The starting design is a nanobody that sits against a largely helical face of a phage DNA packaging protein, with CDR3 reaching along the target's N-terminus.

Target sequence: MITLNEAKNYLRVDHEEDDKLILQLLDTAKSLVKDVGRMDEEKFTCFEDVTRTAVLFALGYLYENRSKPDYHGLTMSLRSILFAQREGVV

Starting nanobody: EVQLVESGGGVVQPGGSLRLSCAASGFTFSNYYMYWYRQAAGIERELIASISLFGNTEYVDSVKGRFTISRDNSENTMYLQMNSLRAEDTGLYYCAALDYYNVSLPPPPPDYWGQGTLVTVSS

The two are predicted to dock like this:
């Protein structure tokens, strides 16, 4: 699970001024991860370790790149996280 | 004192429409995630729709495309537009609210609940 406090710890934020911004970016990160992973709400709510990692990665990227995010690059990174073991390694 | 008061329930024929309202007071409405739950007889309450304080919406598959959640922060009111109603939509519909400070993924139980408004879809 990712709480607001856990998200702030991940981002190394120790104040409250960005709380609503962080929540807005967390909502965006959830939507991106669901879209890239082709997840419905039931699958997302299983909240597997890879899903948590993908959401936190997207959150960190969006927080650092608020004015001009590269969504294409972010999407490609999320694909790598969510499908890493399926890229024909075997 | 926190209050969530649902209204707009009633009896409607299959294929009909209803619009539910949830009037909120006693808290800063614009800081809350808002939810609609429903409960059919003998079944646990189920979350059917949510709307964040930013206006982002989510629906369970069974209502997607038929139900629309919305909010008006200037009126401290949340709505549920229900179209193409079916018999299985019959139940008690609850408004619920969650302080943004308590938000997590996956979502926690809401902080506050209304008393519900009855929707009956029949003949």
């Amino acid at each position: 699970m990712i709480t607001l406090n856990e998200a702030k710890n991940y981002l190394r934020v120790d104040h409250e001024e960005d709380d609503k911004l962080i929540l807005q970016l967390l909502d965006t990160a959830k939507s991106l991860v669901k879209d890239v992973g082709r997840m419905d709400e039931e699958k997302f709510t299983c909240f597997e370790d890879v899903t948590r990692t993908a959401v936190l990665f997207a959150l960190g990227y969006l927080y650092e790149n608020r004015s001009k995010p590269d969504y294409h690059g972010l999407t490609m990174s999320l694909r790598s996280i969510l499908f890493a073991q399926r890229e024909g390694v075997v | 004192e926190v209050q969530l008061v649902e209204s707009g329930g009633g009896v409607v024929q299959p294929g009909g429409s209803l619009r539910l309202s949830c009037a909120a007071s006693g808290f800063t409405f614009s800081n809350y995630y808002m939810y609609w739950y429903r409960q059919a007889a003998g079944i646990e309450r189920e979350l059917i729709a949510s709307i964040s304080l930013f206006g982002n919406t989510e629906y369970v598959d069974s209502v997607k495309g038929r139900f629309t959640i919305s909010r008006d922060n200037s009126e401290n009111t949340m709505y549920l537009q229900m179209n193409s109603l079916r018999a299985e939509d019959t139940g008690l519909y609850y408004c619920a609210a969650l302080d943004y400070y308590n938000v997590s993924l996956p979502p926690p139980p809401p902080d506050y609940w209304g008393q519900g408004t009855l929707v009956t879809v029949s003949s």

Numbering is sequential along each chain, not an antibody scheme. In CDR1, Asn31 and Tyr33 hydrogen-bond to target Lys20 and Asp27, respectively. CDR2's Leu53 and Phe54 join CDR3's Tyr100 and Val103 over the helical patch formed by target Lys20, Leu23 and Gln24. Binder Leu105 pairs its backbone with target Ile2 and nestles among target Leu26, Lys30, Phe44 and Phe47. All structures and binding effects here are computed, and would need checking at the bench.

## Variant 1: L53I/S104K

Binder Leu53 rests against target Lys20, and binder Ser104 against target Met1 and Thr3. With L53I/S104K, predicted binding drops sharply. No reliable pose emerges, and the effects of the β-branched isoleucine and the long, charged lysine cannot be separated.

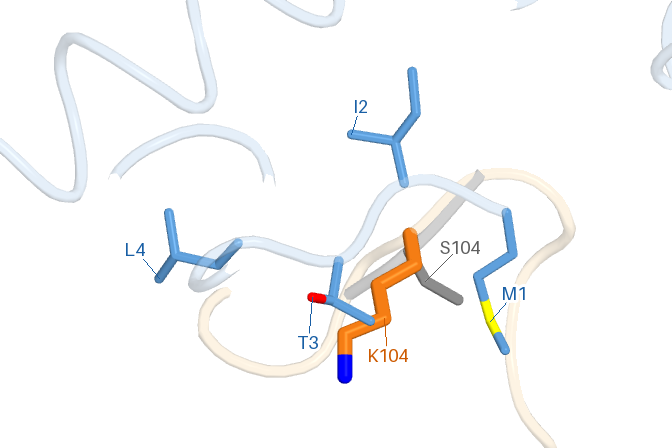
S104K overlaid on the earlier pose near target Met1, Ile2, Thr3 and Leu4, with the old side chain gray, the new one orange and target residues blue. Dashes in these pictures mark polar contacts in a single prediction; a bond that most other predictions lack is treated as absent in the text.

## Variant 2: N31D/F54Y

This pair changes binder Asn31, which hydrogen-bonds to target Lys20, and binder Phe54, which covers target Lys20, Leu23 and Gln24. It is predicted to hinder binding severely. The nanobody cannot be placed with confidence. Burying a new hydroxyl may be costly, but this variant isolates neither substitution.

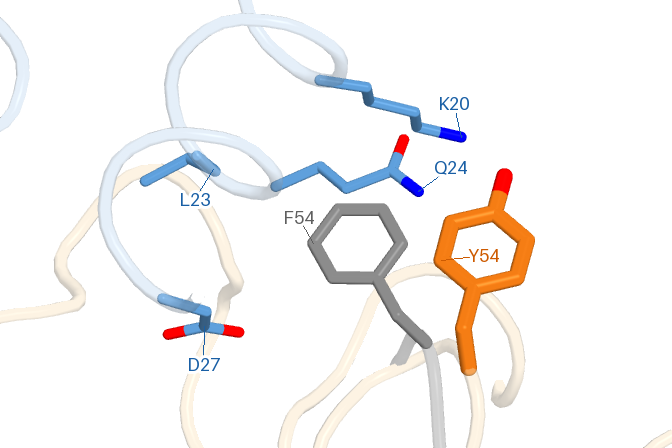
F54Y overlaid on the earlier pose, with target Lys20, Leu23, Gln24 and Asp27.

## Variant 3: Y101F

Tyr101 in CDR3 only grazes target Leu4 and Asp19. When Y101F is applied, binding is expected to weaken greatly. The pose becomes uncertain, and such marginal contacts do not explain why losing one hydroxyl costs so much.

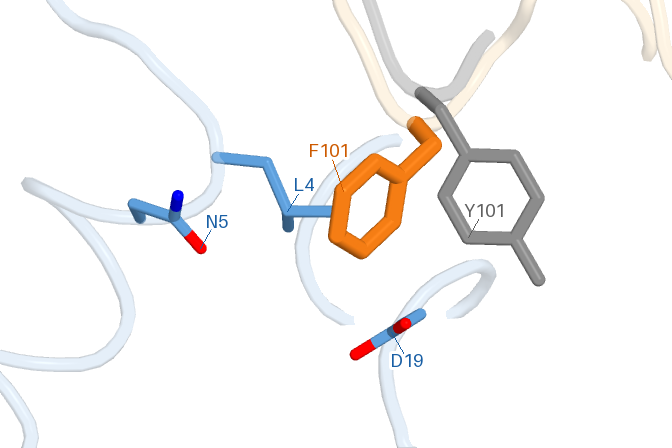
Y101F beside target Leu4, Asn5 and Asp19.

## Variant 4: S52K

Ser52 in CDR2 just brushes target Asp27. Carrying S52K, the nanobody has a far weaker modelled interaction than the working design, which is still the starting sequence. There is no dependable pose to inspect. Lysine could in principle pair with the aspartate, but it may not fit where a serine does.

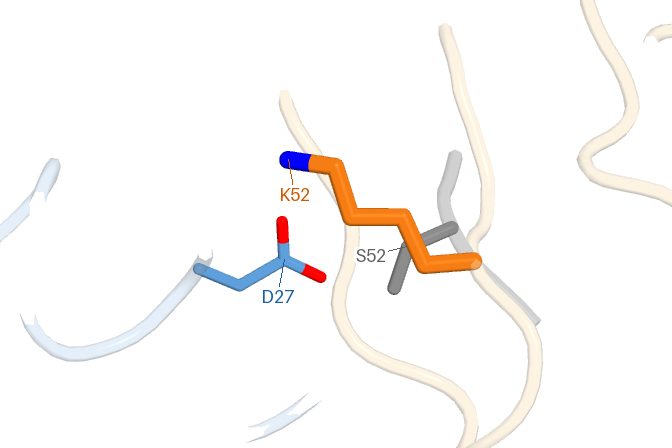
S52K beside target Asp27.

## Variant 5: F54D

F54D replaces the CDR2 ring lying across target Lys20, Leu23 and Gln24. Predicted binding falls steeply. No convincing complex forms, plausibly because aspartate gives up the nonpolar cover and brings a negative charge near target Asp27.

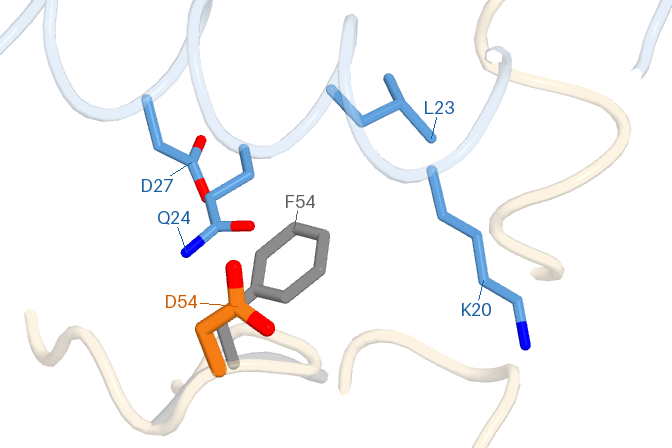
F54D overlaid on the earlier pose, with target Lys20, Leu23, Gln24 and Asp27.

## Variant 6: L53F

Leu53 in CDR2 leans on target Lys20. For this nanobody, L53F is predicted to help binding, and it joins the working design. The new ring reaches target Leu23 as well as Lys20, and this wider nonpolar contact probably explains the gain. Binder Phe54 trades its contact with target Lys20 for one with Asp27. Binder Glu58 loses its salt bridge to target Lys34 and now lies near the like-charged target Asp27.

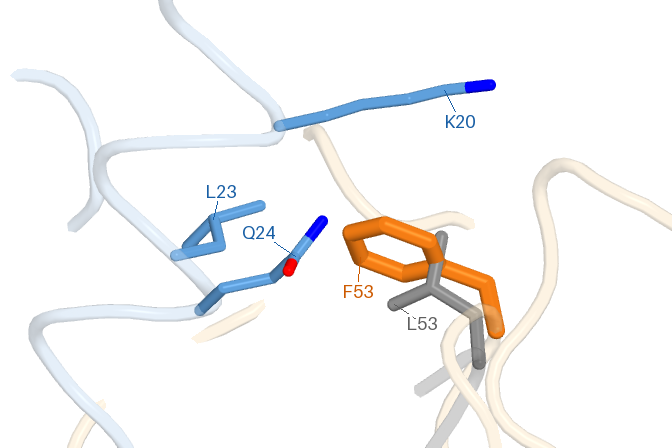
L53F with target Lys20, Leu23 and Gln24.

## Variant 7: N56R

Asn56 in CDR2 hydrogen-bonds to target Asp27. With N56R applied, computed binding stays about the same, so the substitution is not kept. Arginine lies against target Asp27, forms a salt bridge with it and hydrogen-bonds to target Ser31. Binder Phe54 loses target Leu23, however, which may cancel the benefit.

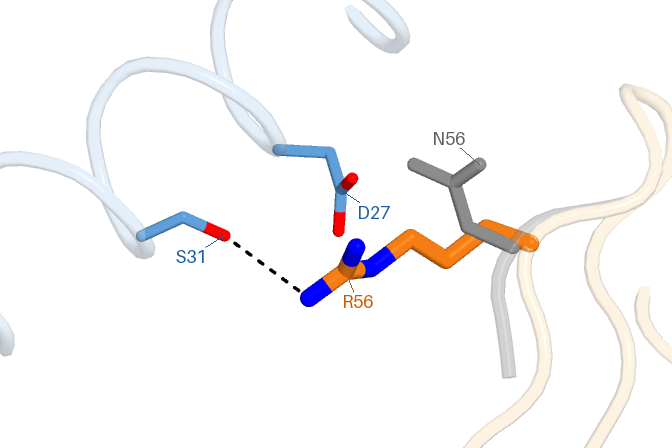
N56R with target Asp27 and Ser31.

## Variant 8: F53T/Y100G

Binder Phe53 and Tyr100 both press against target Lys20 and Leu23. Carrying F53T/Y100G, the nanobody is predicted to bind far more weakly than the working design. Its placement is unresolved. Removing both rings presumably uncovers the helical patch, though each one's share is unknown.

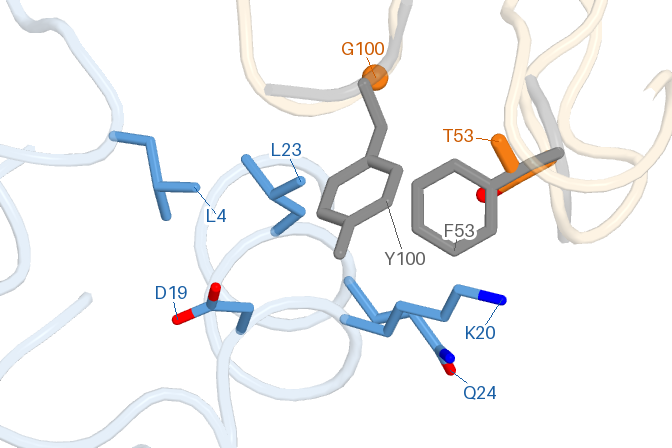
F53T/Y100G overlaid on the earlier pose, with target Leu4, Asp19, Lys20, Leu23 and Gln24.

## Variant 9: Y100K

Y100K changes only the CDR3 ring over target Lys20 and Leu23. Predicted affinity goes down a long way, and no trustworthy pose remains. The likely problems are lost aromatic surface and a positive charge beside the target's lysine.

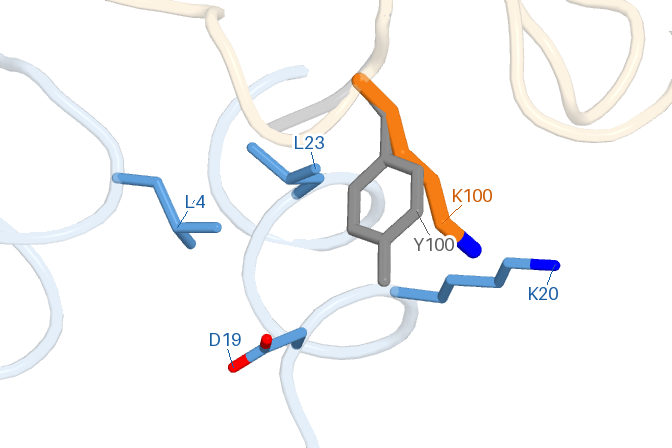
Y100K overlaid on the earlier pose, with target Leu4, Asp19, Lys20 and Leu23.

## Variant 10: N31D

N31D, now alone, puts a charge on the CDR1 residue that hydrogen-bonds to target Lys20. It is roughly neutral for predicted binding and is not adopted. The hydrogen bond becomes a salt bridge, while binder Phe54 loses target Leu23. Surface ion pairs often gain little once desolvation is paid for. This points toward F54Y as the trouble in variant 2, although the background has since changed.

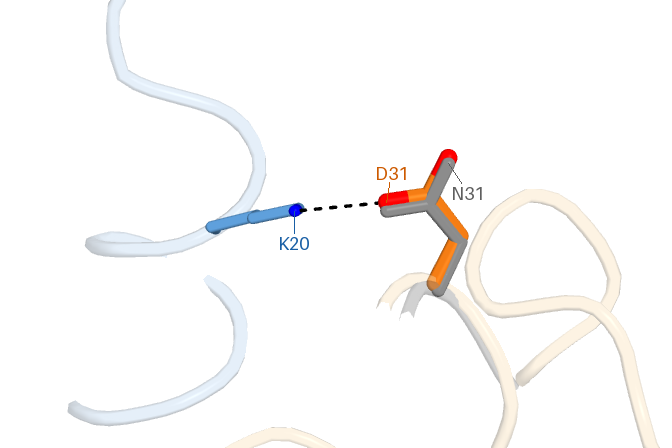
N31D beside target Lys20.

## Variant 11: Y33F/F54E

In the working design, binder Tyr33 only skims target Leu23, while binder Phe54 contacts target Leu23, Gln24 and Asp27. When Y33F/F54E is applied, the modelled interaction weakens drastically. No pose is well supported. Repulsion from target Asp27 would fit the F54D result, but Y33F may also contribute.

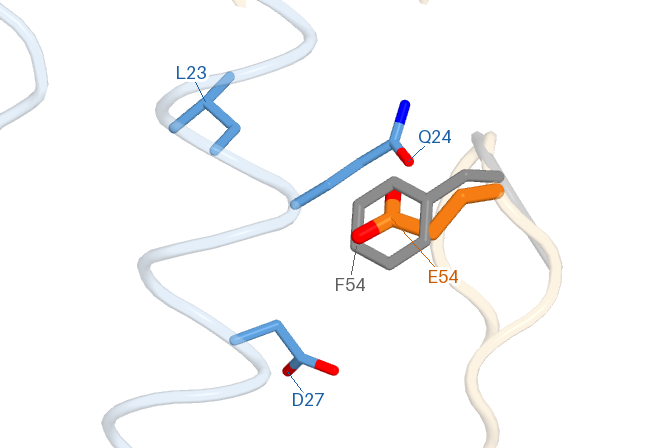
F54E overlaid on the earlier pose, with target Leu23, Gln24 and Asp27.

## Variant 12: N56S/Y101R

Binder Asn56 hydrogen-bonds to target Asp27, and binder Tyr101 makes glancing contact with target Leu4. Carrying N56S/Y101R, the nanobody has a stronger predicted interaction than the working design, so both substitutions carry forward.

Each new residue keeps its predecessor's contact. Elsewhere, binder Val103 gains a backbone hydrogen bond with target Leu4, binder Glu58 switches its salt bridge from target Lys30 to Lys34, and framework Asp61 approaches the like-charged target Asp40. Better seating of CDR3 may explain the gain, but neither substitution can be credited alone.

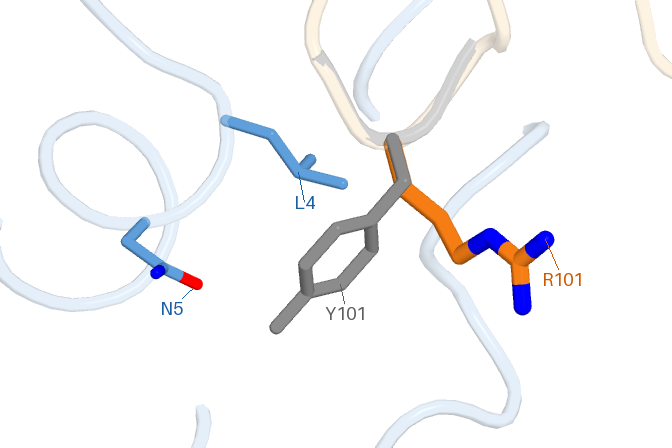
Y101R with target Leu4 and Asn5.

## Variant 13: V103Y

Val103 in CDR3 touches target Leu23 and pairs its backbone with target Leu4. V103Y moves predicted binding upward and enters the working design. Tyrosine keeps the same partners, so the contacts alone do not explain the improvement. Its larger side chain may fill the space more fully.

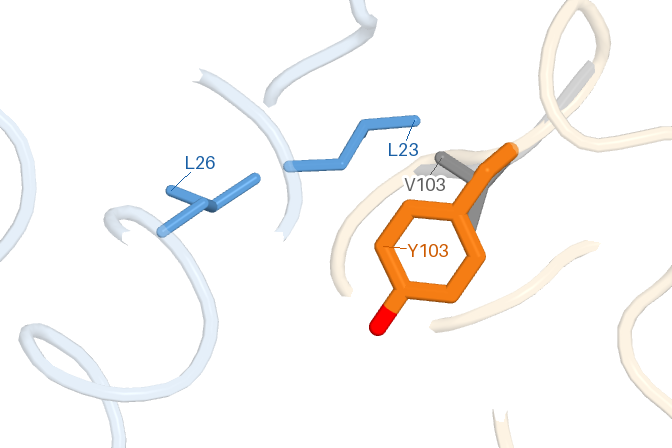
V103Y with target Leu23 and Leu26.

## Variant 14: F54R

Binder Phe54 spans target Leu23, Gln24 and Asp27. F54R is predicted to hinder binding, so phenylalanine stays. Arginine rests on target Gln24 and hydrogen-bonds to it, but loses the other two partners and makes no salt bridge. A polar contact apparently cannot replace the ring's packing.

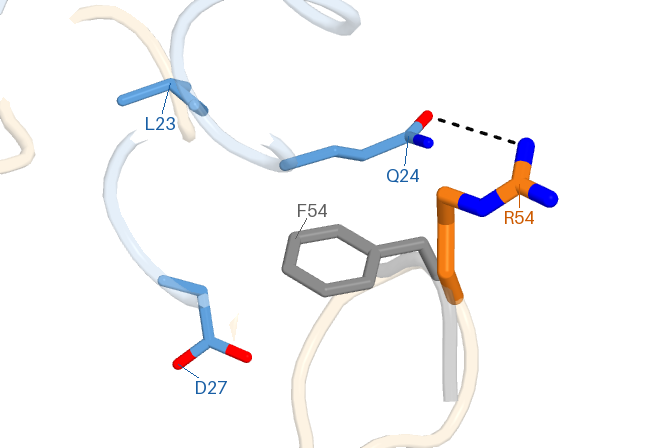
F54R with target Leu23, Gln24 and Asp27.

## Variant 15: Y103W

Binder Tyr103 lies against target Leu23 and holds the backbone bond to target Leu4. With Y103W, binding is expected to remain essentially unchanged, and tyrosine is retained. Tryptophan keeps both contacts and adds target Ile2, Thr3 and Leu26, but binder Leu105 loses target Leu26. The bigger ring may partly take over surface its neighbor already covered.

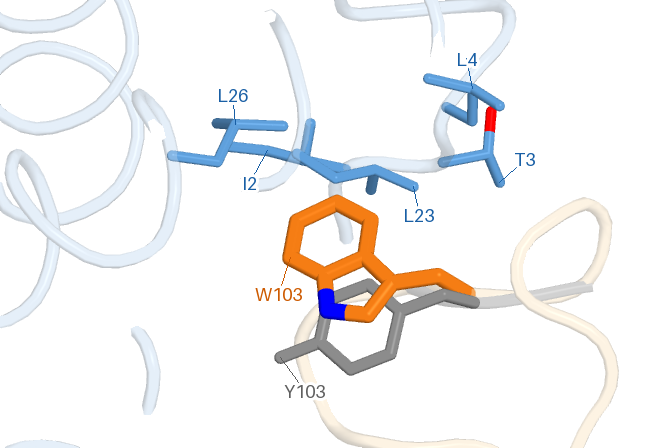
Y103W with target Ile2, Thr3, Leu4, Leu23 and Leu26.

## Variant 16: E58L

Glu58 in CDR2 sits near the negative charges of target Asp27 and Glu41. Carrying E58L, the nanobody roughly matches the working design in computed binding, so glutamate stays. Leucine removes the like-charge pairing and contacts target Glu41, which suggests that the repulsion carries little net cost.

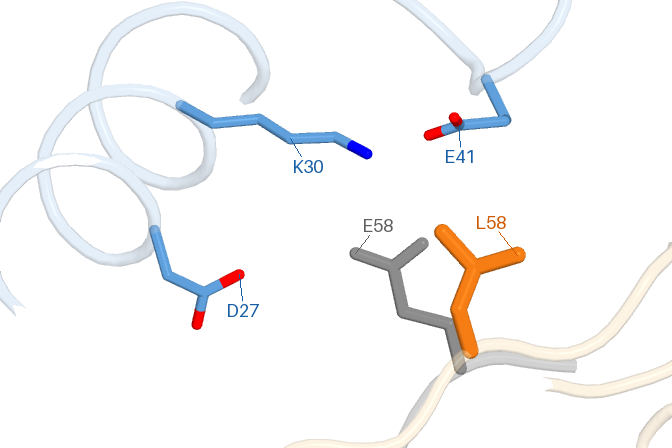
E58L with target Asp27, Lys30 and Glu41.

## Variant 17: Y100L/P106S

In CDR3, Tyr100 covers target Lys20 and Leu23, and Pro106 meets target Met1 and Phe47. With Y100L/P106S, predicted binding declines heavily, and the pair is dropped. Leucine keeps the tyrosine's partners, but serine loses target Phe47, and binder Leu105 loses target Lys30. A looser loop, a smaller side chain over the helix, or both could be responsible.

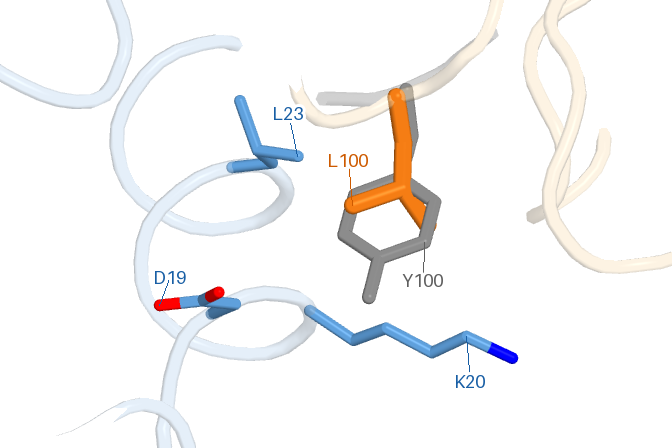
Y100L with target Asp19, Lys20 and Leu23.

## The resulting design

The best design overall carries L53F/N56S/Y101R/V103Y. It has a confidently modelled interface and is predicted to bind far better than the start.

Final sequence: EVQLVESGGGVVQPGGSLRLSCAASGFTFSNYYMYWYRQAAGIERELIASISFFGSTEYVDSVKGRFTISRDNSENTMYLQMNSLRAEDTGLYYCAALDYRNYSLPPPPPDYWGQGTLVTVSS

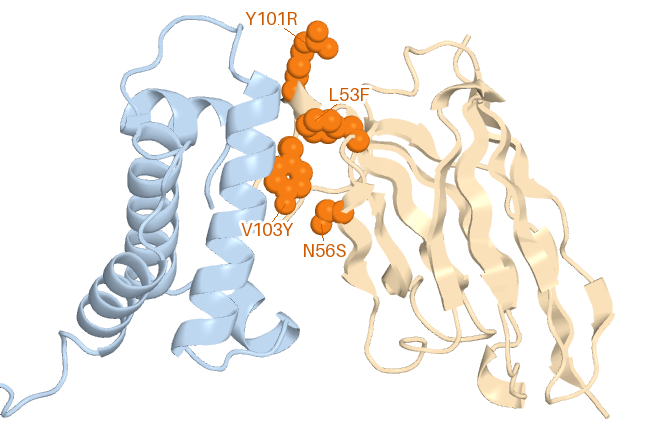
The final complex, with the target pale blue, the nanobody pale orange and side chains that differ from the start as orange spheres.

## What this target wants

The predictions favor aromatic cover over the target helix around Lys20, Leu23 and Gln24, supplied by binder Phe53, Phe54, Tyr100 and Tyr103, with tryptophan about as good at 103. They also favor CDR3 backbone pairing from positions 103 and 105 to target Leu4 and Ile2. Nonpolar binder Leu105 and Pro106 sit against target Phe47, though neither is tested alone.

At binder positions 31 and 56, small hydrogen-bonding residues appear sufficient for target Lys20 and Asp27, and salt bridges bring no clear predicted gain. The models argue against charge at binder position 54, lysine at 52 or 100, and phenylalanine at 101, and they advise caution about shrinking the rings over the helix.